# Mutational analysis of a minibinder against RuvC

The target was RuvC from a viral metagenome, a member of the nuclease family that resolves Holliday junctions. The binder was a helical protein of 63 residues.

Target sequence: MRVLAIDPGPELSAWVLWDGETIGGMNISNNQELINNPYLWDLKTCGADVLVVEKIMSYGMTVSTSIFDTVFWTGRFCQAWGGEFFRVPRMEVKMHFCHNSRAKDSNIRQAILDRFEPDLKPRQRPKGILKGVSRDIWAALAVAIYWIDLHGEVKEGSHEI

Starting binder sequence: DDDRLFRIALELARAMQAAQSERELERAFNRIRDEHGDGDDDELEEFFRYYYPELLRYFASKR

Structure prediction before any mutation:
Amino acid sequence: MRVLAIDPGPELSAWVLWDGETIGGMNISNNQELINNPYLWDLKTCGADVLVVEKIMSYGMTVSTSIFDTVFWTGRFCQAWGGEFFRVPRMEVKMHFCHNSRAKDSNIRQAILDRFEPDLKPRQRPKGILKGVSRDIWAALAVAIYWIDLHGEVKEGSHEI
Amino acid sequence: DDDRLFRIALELARAMQAAQSERELERAFNRIRDEHGDGDDDELEEFFRYYYPELLRYFASKR
């Protein structure tokens, strides 16, 4: 299973193509450039099976244009995708990696590093399969790993059979 | 509720993709607003008021 994961923002969005083993692509992109990217929205070139987007949390009567912009762009990305998509709450991602609904972004990042690059020294940047991951890309990657961990079939020994 | 706002945003994105004119887009926008609005949800009314100019801007850029 290959996932296109997006952590949407009001102006910039982080995205990752992830298959459970390797990163097929990643960036922090301006939303207008992202929606116009021909490779991500064409199923022949993207190669992802599903779109997974971090769910925007509900807000009360206090309205922020930042929230409206994020919701707007999430709708645009899901429409451009045109295929099967899912939205995942941030709390579910926190519980998955840290068993703690109040986990910080740094705790999730460290859990991912410990899993995929256990030999890194403190303060070392990733050097292996996580090379190049930084900033908000960690959030998109966390969504991708979460999805495949919970909804991907075990490939060991049952490979495509 | 952000599920409601997302569903509306998705319907608006679909309407923007499908519309062949500004008039057609305006009719779709009004229909979607009427289907989801009840007149007493200030957040929802503000979302539609904010979102309509954005829809027009993005629709014009399709050319």
């Amino acid at each position: 299973m290959r996932v296109l994961a997006i952590d949407p923002g009001p102006e910039l969005s982080a995205w990752v193509l992830w298959d459970g083993e390797t990163i097929g692509g990643m960036n922090i992109s301006n939303n207008q450039e992202l929606i116009n990217n021909p490779y991500l929205w064409d199923l022949k070139t993207c190669g992802a099976d599903v779109l997974v987007v971090e769910k925007i949390m509900s807000y009360g009567m206090t309205v922020s244009t930042s929230i409206f912009d994020t919701v707007f762009w999430t709708g645009r990305f899901c429409q451009a995708w045109g295929g099967e998509f899912f939205r995942v709450p941030r709390m579910e991602v926190k519980m998955h990696f840290c068993h703690n609904s109040r986990a910080k972004d740094s705790n999730i990042r460290q859990a991912i590093l410990d899993r995929f690059e256990p030999d890194l020294k403190p303060r070392q940047r990733p050097k292996g399969i996580l090379k190049g991951v930084s900033r908000d890309i960690w959030a998109a990657l966390a969504v991708a790993i979460y999805w495949i961990d919970l909804h991907g079939e075990v490939k060991e020994g049952s490979h495509e059979i | 509720d952000d599920d409601r706002l997302f569903r509306i945003a998705l319907e608006l994105a679909r309407a923007m993709q499908a519309a062949q004119s500004e008039r057609e887009l305006e009719r779709a926008f009004n229909r979607i607003r009427d289907e989801h609005g009840d007149g007493d949800d200030d957040e929802l009314e503000e979302f539609f008021r904010y979102y309509y100019p954005e829809l027009l801007r993005y629709f014009a850029s399709k050319r």

The site centered on a helical stretch of the target from T65 to Q79, flanked by loop residues such as M57 and V63 and strand residues F85 and R87. Helices 1 and 3 of the binder lay against it. All structures and effects on binding were computed, not measured. Each mutant was compared with the baseline, the best design up to that point.

1. Carrying E54A, the modelled complex appeared about as stable as the baseline. The glutamate, in binder helix 3, had packed on target F72, whereas alanine made no steady contact. The glutamate evidently contributed little overall, and the baseline was unchanged.

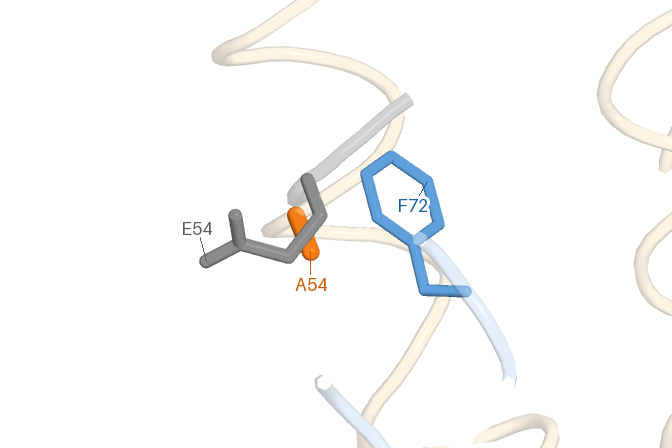
Binder mutation E54A beside target F72, with the old side chain in gray, the new one in orange and target residues in blue. In every panel, a dashed line is a polar contact in that particular model; some don't hold up in repeat predictions, and the text doesn't count them.

2. The L10Y mutant was predicted to bind about equally well. Like leucine, tyrosine at this helix 1 position packed on target C78, Q79 and F85. The patch seemed to accept an aromatic ring without rewarding it, and leucine was retained.

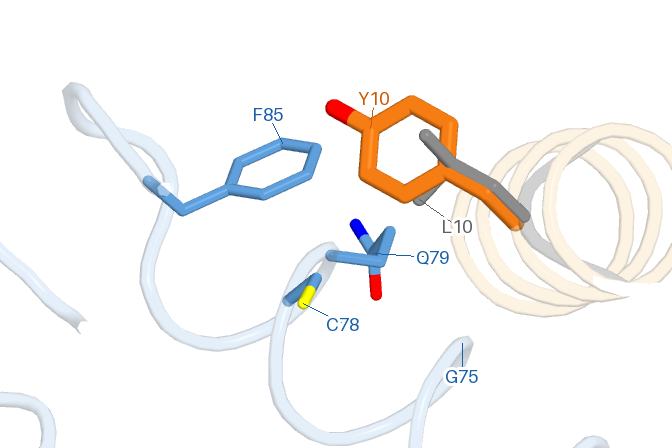
L10Y with target G75, C78, Q79 and F85.

3. Introduced together, L10I and E46D impaired predicted binding and were discarded. Isoleucine kept target C78 and gained G75 but lost Q79 and F85, while aspartate in helix 3 still met target F68. Several other contacts shifted too. The altered packing at position 10 was a plausible cause, although the two mutations were not separated.

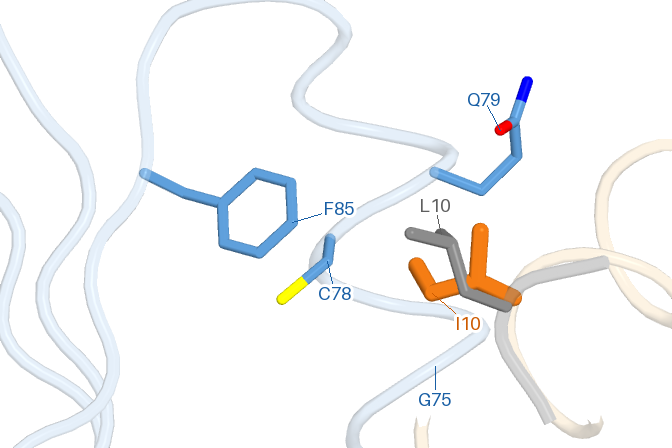
L10I with target G75, C78, Q79 and F85.

4. For the Q17Y mutant, the computed affinity improved. Glutamine in helix 1 had only grazed target Q79, but tyrosine packed against it, probably because a broad ring offered more surface to the flat amide. This mutant became the baseline.

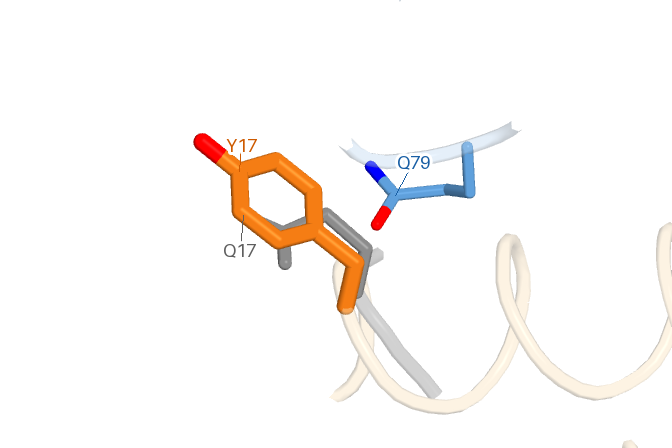
Q17Y with target Q79.

5. Carrying L10V, the modelled complex appeared far less stable, so leucine stayed. Valine kept target F85 but lost C78 and Q79. Since leucine and tyrosine had each reached all three, position 10 seemed to need more reach than a short, β-branched side chain provided.

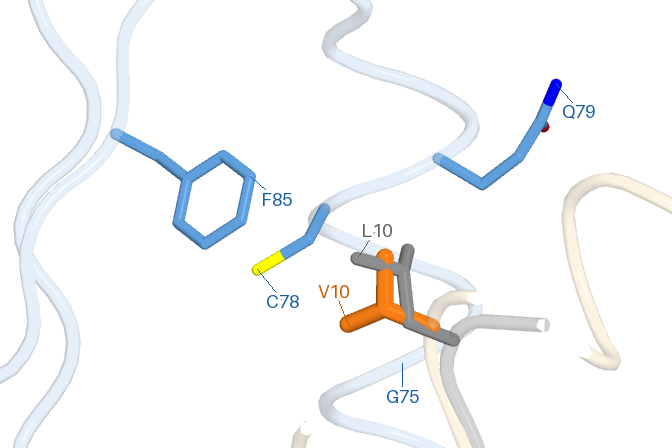
L10V with target G75, C78, Q79 and F85.

6. The R14L mutant was predicted to bind far worse and was dropped. Arginine in helix 1 had rested on target Q79, but with leucine the binder could not be placed reliably. A long side chain with a charged tip may have suited this polar neighbor, though that contact alone hardly explained so large a loss.

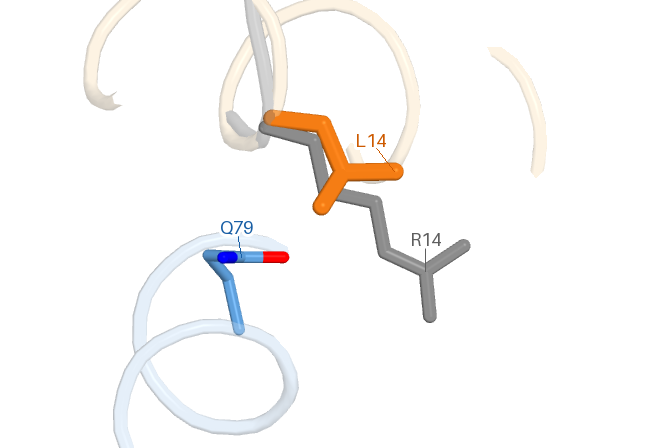
R14L with target Q79.

7. Swapped into the baseline, D2L and Y50F boosted predicted binding, and both were carried forward. At the start of helix 1, aspartate had touched target M57 and hydrogen-bonded to S58. Leucine traded those bonds for packing across I56, M57, S58, V63 and I67, a largely nonpolar patch. In helix 3, phenylalanine still packed on target F68 and D69 but lost tyrosine's contact with T65 and its hydrogen bond to D69. Binder E54 also came near target D69, a like charge. Burial of the leucine probably helped, but neither mutation was tested alone.

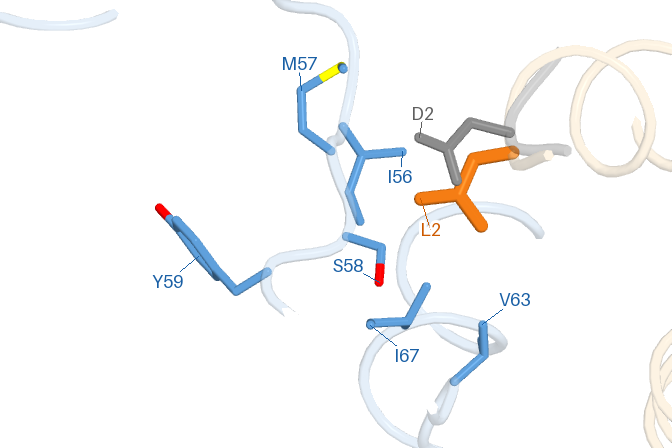
D2L with target I56, M57, S58, Y59, V63 and I67.

8. For the A13L mutant, the computed affinity declined sharply, and alanine was kept. This helix 1 residue had sat against target R76 and Q79, whereas leucine met G75 and R76. Binder A9, L10 and R14 lost their packing on target V71, C78 and Q79, respectively, suggesting that the added bulk had displaced the helix.

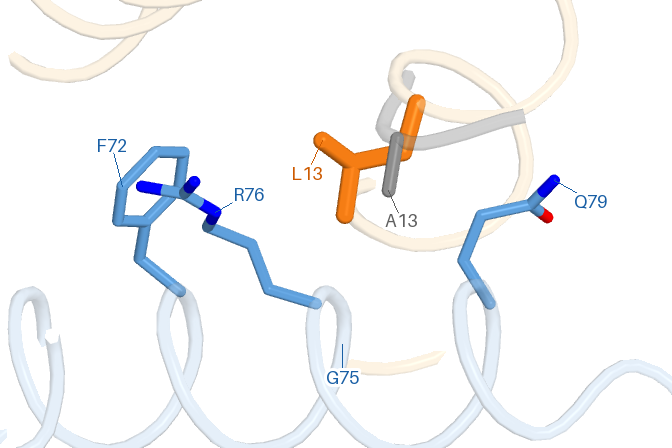
A13L with target F72, G75, R76 and Q79.

9. Carrying Y17D and L55A, the modelled complex appeared less stable, and neither was adopted. Aspartate replaced the ring's packing on target Q79 with a hydrogen bond, and binder R14 also bonded to Q79. In helix 3, alanine lost leucine's faint contact with target F72. The new bonds apparently did not repay the lost packing, although the cost could not be assigned to either mutation.

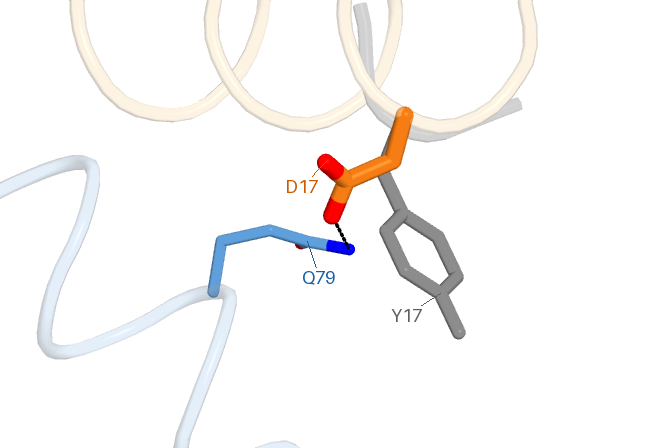
Y17D with target Q79.

10. The double mutant L5F/A13K was predicted to bind far worse and was set aside. In helix 1, leucine had packed on target F68 and alanine on R76 and Q79, but the mutant had no dependable binding geometry. Lysine would have brought bulk and positive charge next to target R76, though the phenylalanine might also have interfered.

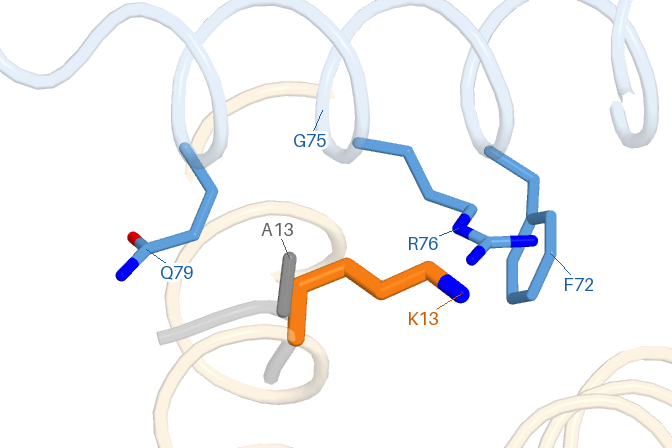
A13K with target F72, G75, R76 and Q79.

11. Placed in the baseline, L2D and Y17R weakened predicted binding and were not kept. Aspartate touched only target M57, giving up the rest of leucine's patch, and binder L5 lost target F68. Arginine still packed on target Q79, as tyrosine had. The result supported a nonpolar residue at position 2 without excluding a cost from the arginine.

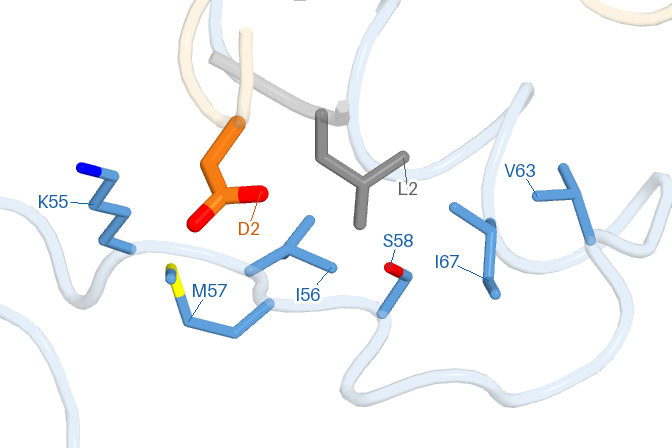
L2D with target K55, I56, M57, S58, V63 and I67.

12. For the A13I mutant, the computed affinity fell, leaving the baseline in place. Isoleucine added target F72 and G75 to alanine's contacts with R76 and Q79. Yet binder A9, L10 and R14 lost the same packing as with A13L, despite a few gains elsewhere. Extra contacts at one position seemed to have come at the expense of its neighbors' fit.

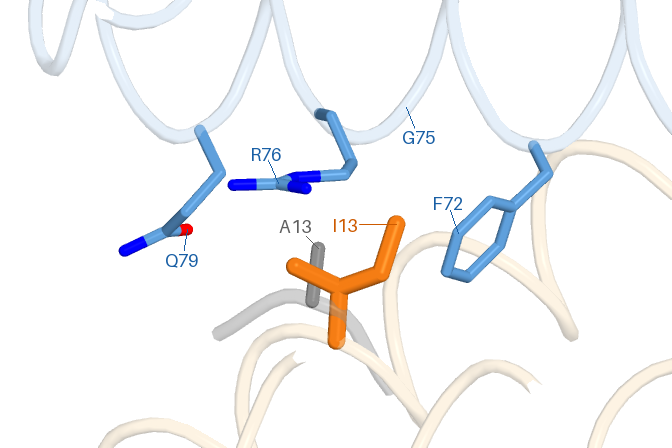
A13I with target F72, G75, R76 and Q79.

13. With F6W and F50H, the modelled complex appeared less stable, so both phenylalanines remained. Tryptophan in helix 1 kept target T74, F85 and R87 but lost C78, and binder R7 came close to the like-charged R87. Histidine lost the packing on target F68 and merely brushed T65 and D69. Either the larger ring or the more polar one could have been responsible.

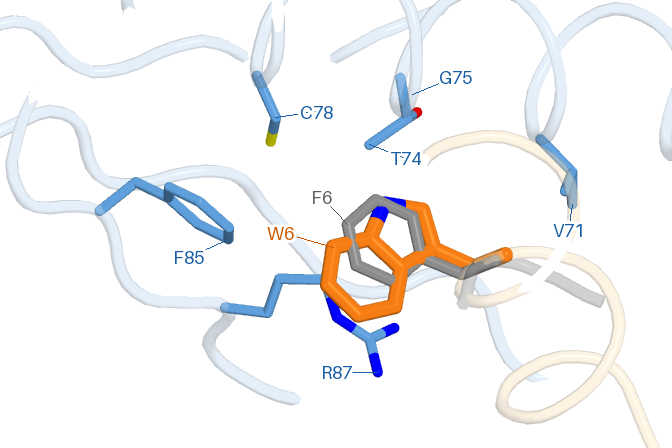
F6W with target V71, T74, G75, C78, F85 and R87.

14. The A9S/E54K mutant was predicted to bind better and became the baseline. In helix 1, serine preserved alanine's packing on target V71 and added hydrogen bonds to the backbone of V71 and F72. Lysine, like glutamate, packed on target F72, but it turned the like-charge approach to D69 into a salt bridge. Both changes were chemically favorable, and their shares of the gain were unknown.

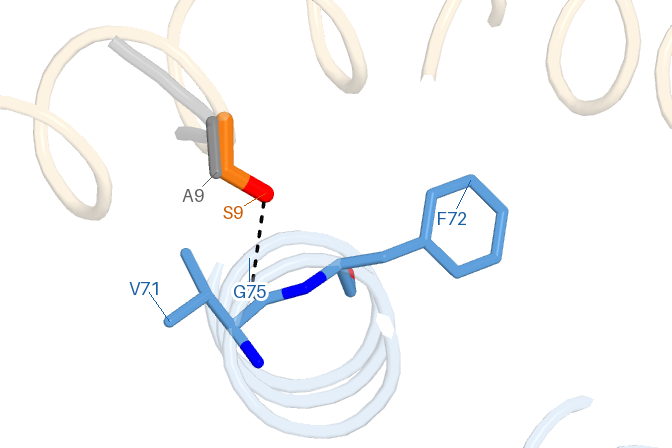
A9S with target V71, F72 and G75.

15. Swapped into the baseline, R14K left predicted binding essentially unaltered, and arginine was retained. Lysine packed on target Q79 just as arginine had. Taken with R14L, this suggested that length, charge or both mattered more than the guanidinium group itself.

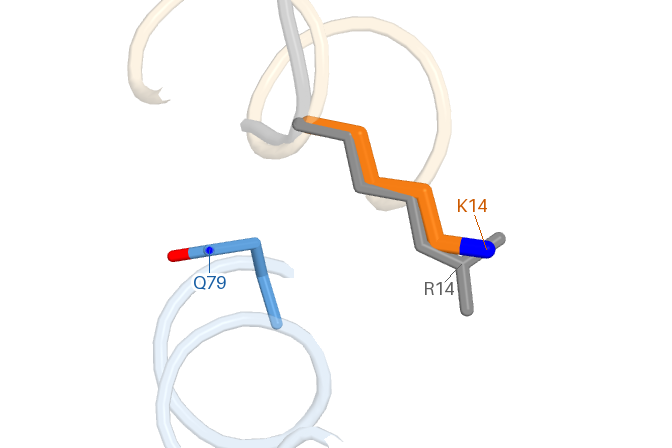
R14K with target Q79.

16. For the A13R mutant, the computed affinity dropped steeply, and the mutation was discarded. Alanine's fit against target R76 and Q79 gave way to a complex with no well-defined arrangement. Crowding was the explanation common to every replacement at this position, perhaps compounded here by repulsion from R76.

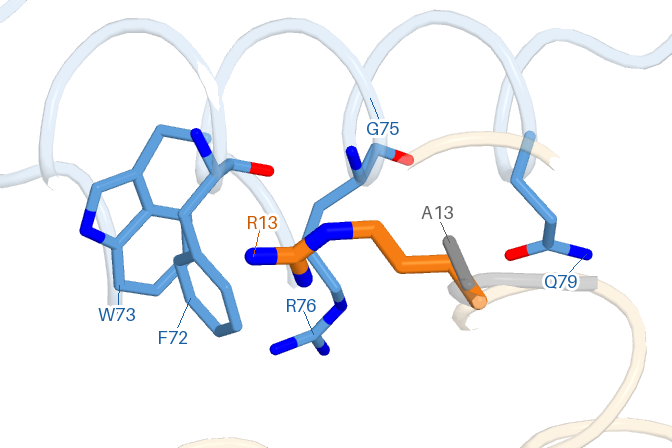
A13R laid onto the baseline's pose, with target F72, W73, G75, R76 and Q79.

17. Carrying L2I and S9Y, the modelled complex appeared far less stable, and neither was kept. Leucine had covered the target patch around M57 and serine had bonded to the backbone of V71 and F72, but the mutant's position on the target was uncertain. Tyrosine may have been too large for a site so near the target backbone, although the isoleucine could have contributed.

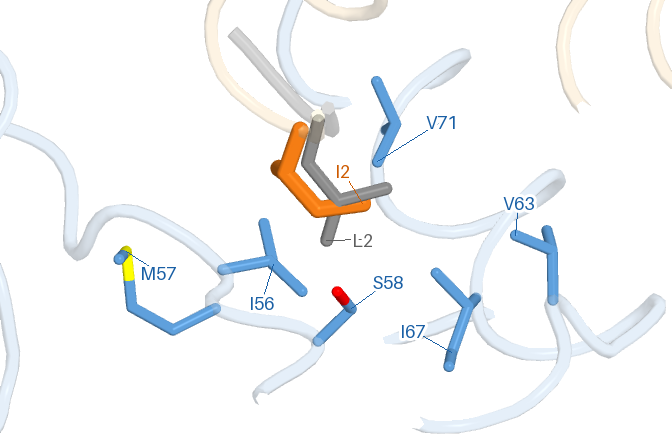
L2I with target I56, M57, S58, V63, I67 and V71.

The best design was mutant 14, which combined D2L, A9S, Q17Y, Y50F and E54K. It was predicted to bind far better than the starting design, with a confidently modelled interface.

Final binder sequence: DLDRLFRISLELARAMYAAQSERELERAFNRIRDEHGDGDDDELEEFFRFYYPKLLRYFASKR

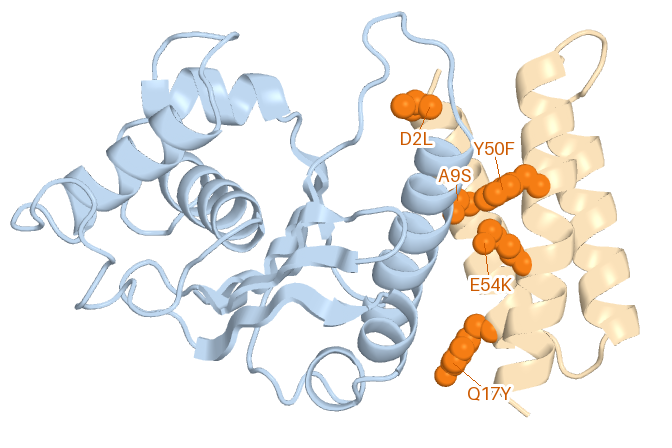
The final complex, with the target in pale blue, the binder in pale orange and side chains that differ from the start as orange spheres.

Against this target, the predictions favored a close-fitting helix 1 with nonpolar anchors: leucine at binder position 2 on the patch from target I56 to I67, phenylalanine at 6 near target F85, and leucine or tyrosine at 10 spanning target C78, Q79 and F85. Small residues suited the positions among them, with serine or alanine at 9 and alanine at 13. Target Q79 was best served by tyrosine at 17 and arginine or lysine at 14. Binder D3, never varied, formed salt bridges with target K55 and R87.

In helix 3, the favored design set aromatic residues at 47, 50, 51 and 58 against the target face bearing F68 and F72, with lysine at 54 opposite target D69. The preferences at 2, 6, 9, 50 and 54 rested largely on paired mutations and were less certain. The predictions most clearly disfavored enlarging position 13, placing valine at 10 and placing leucine at 14, and they also cautioned against a large ring at 9.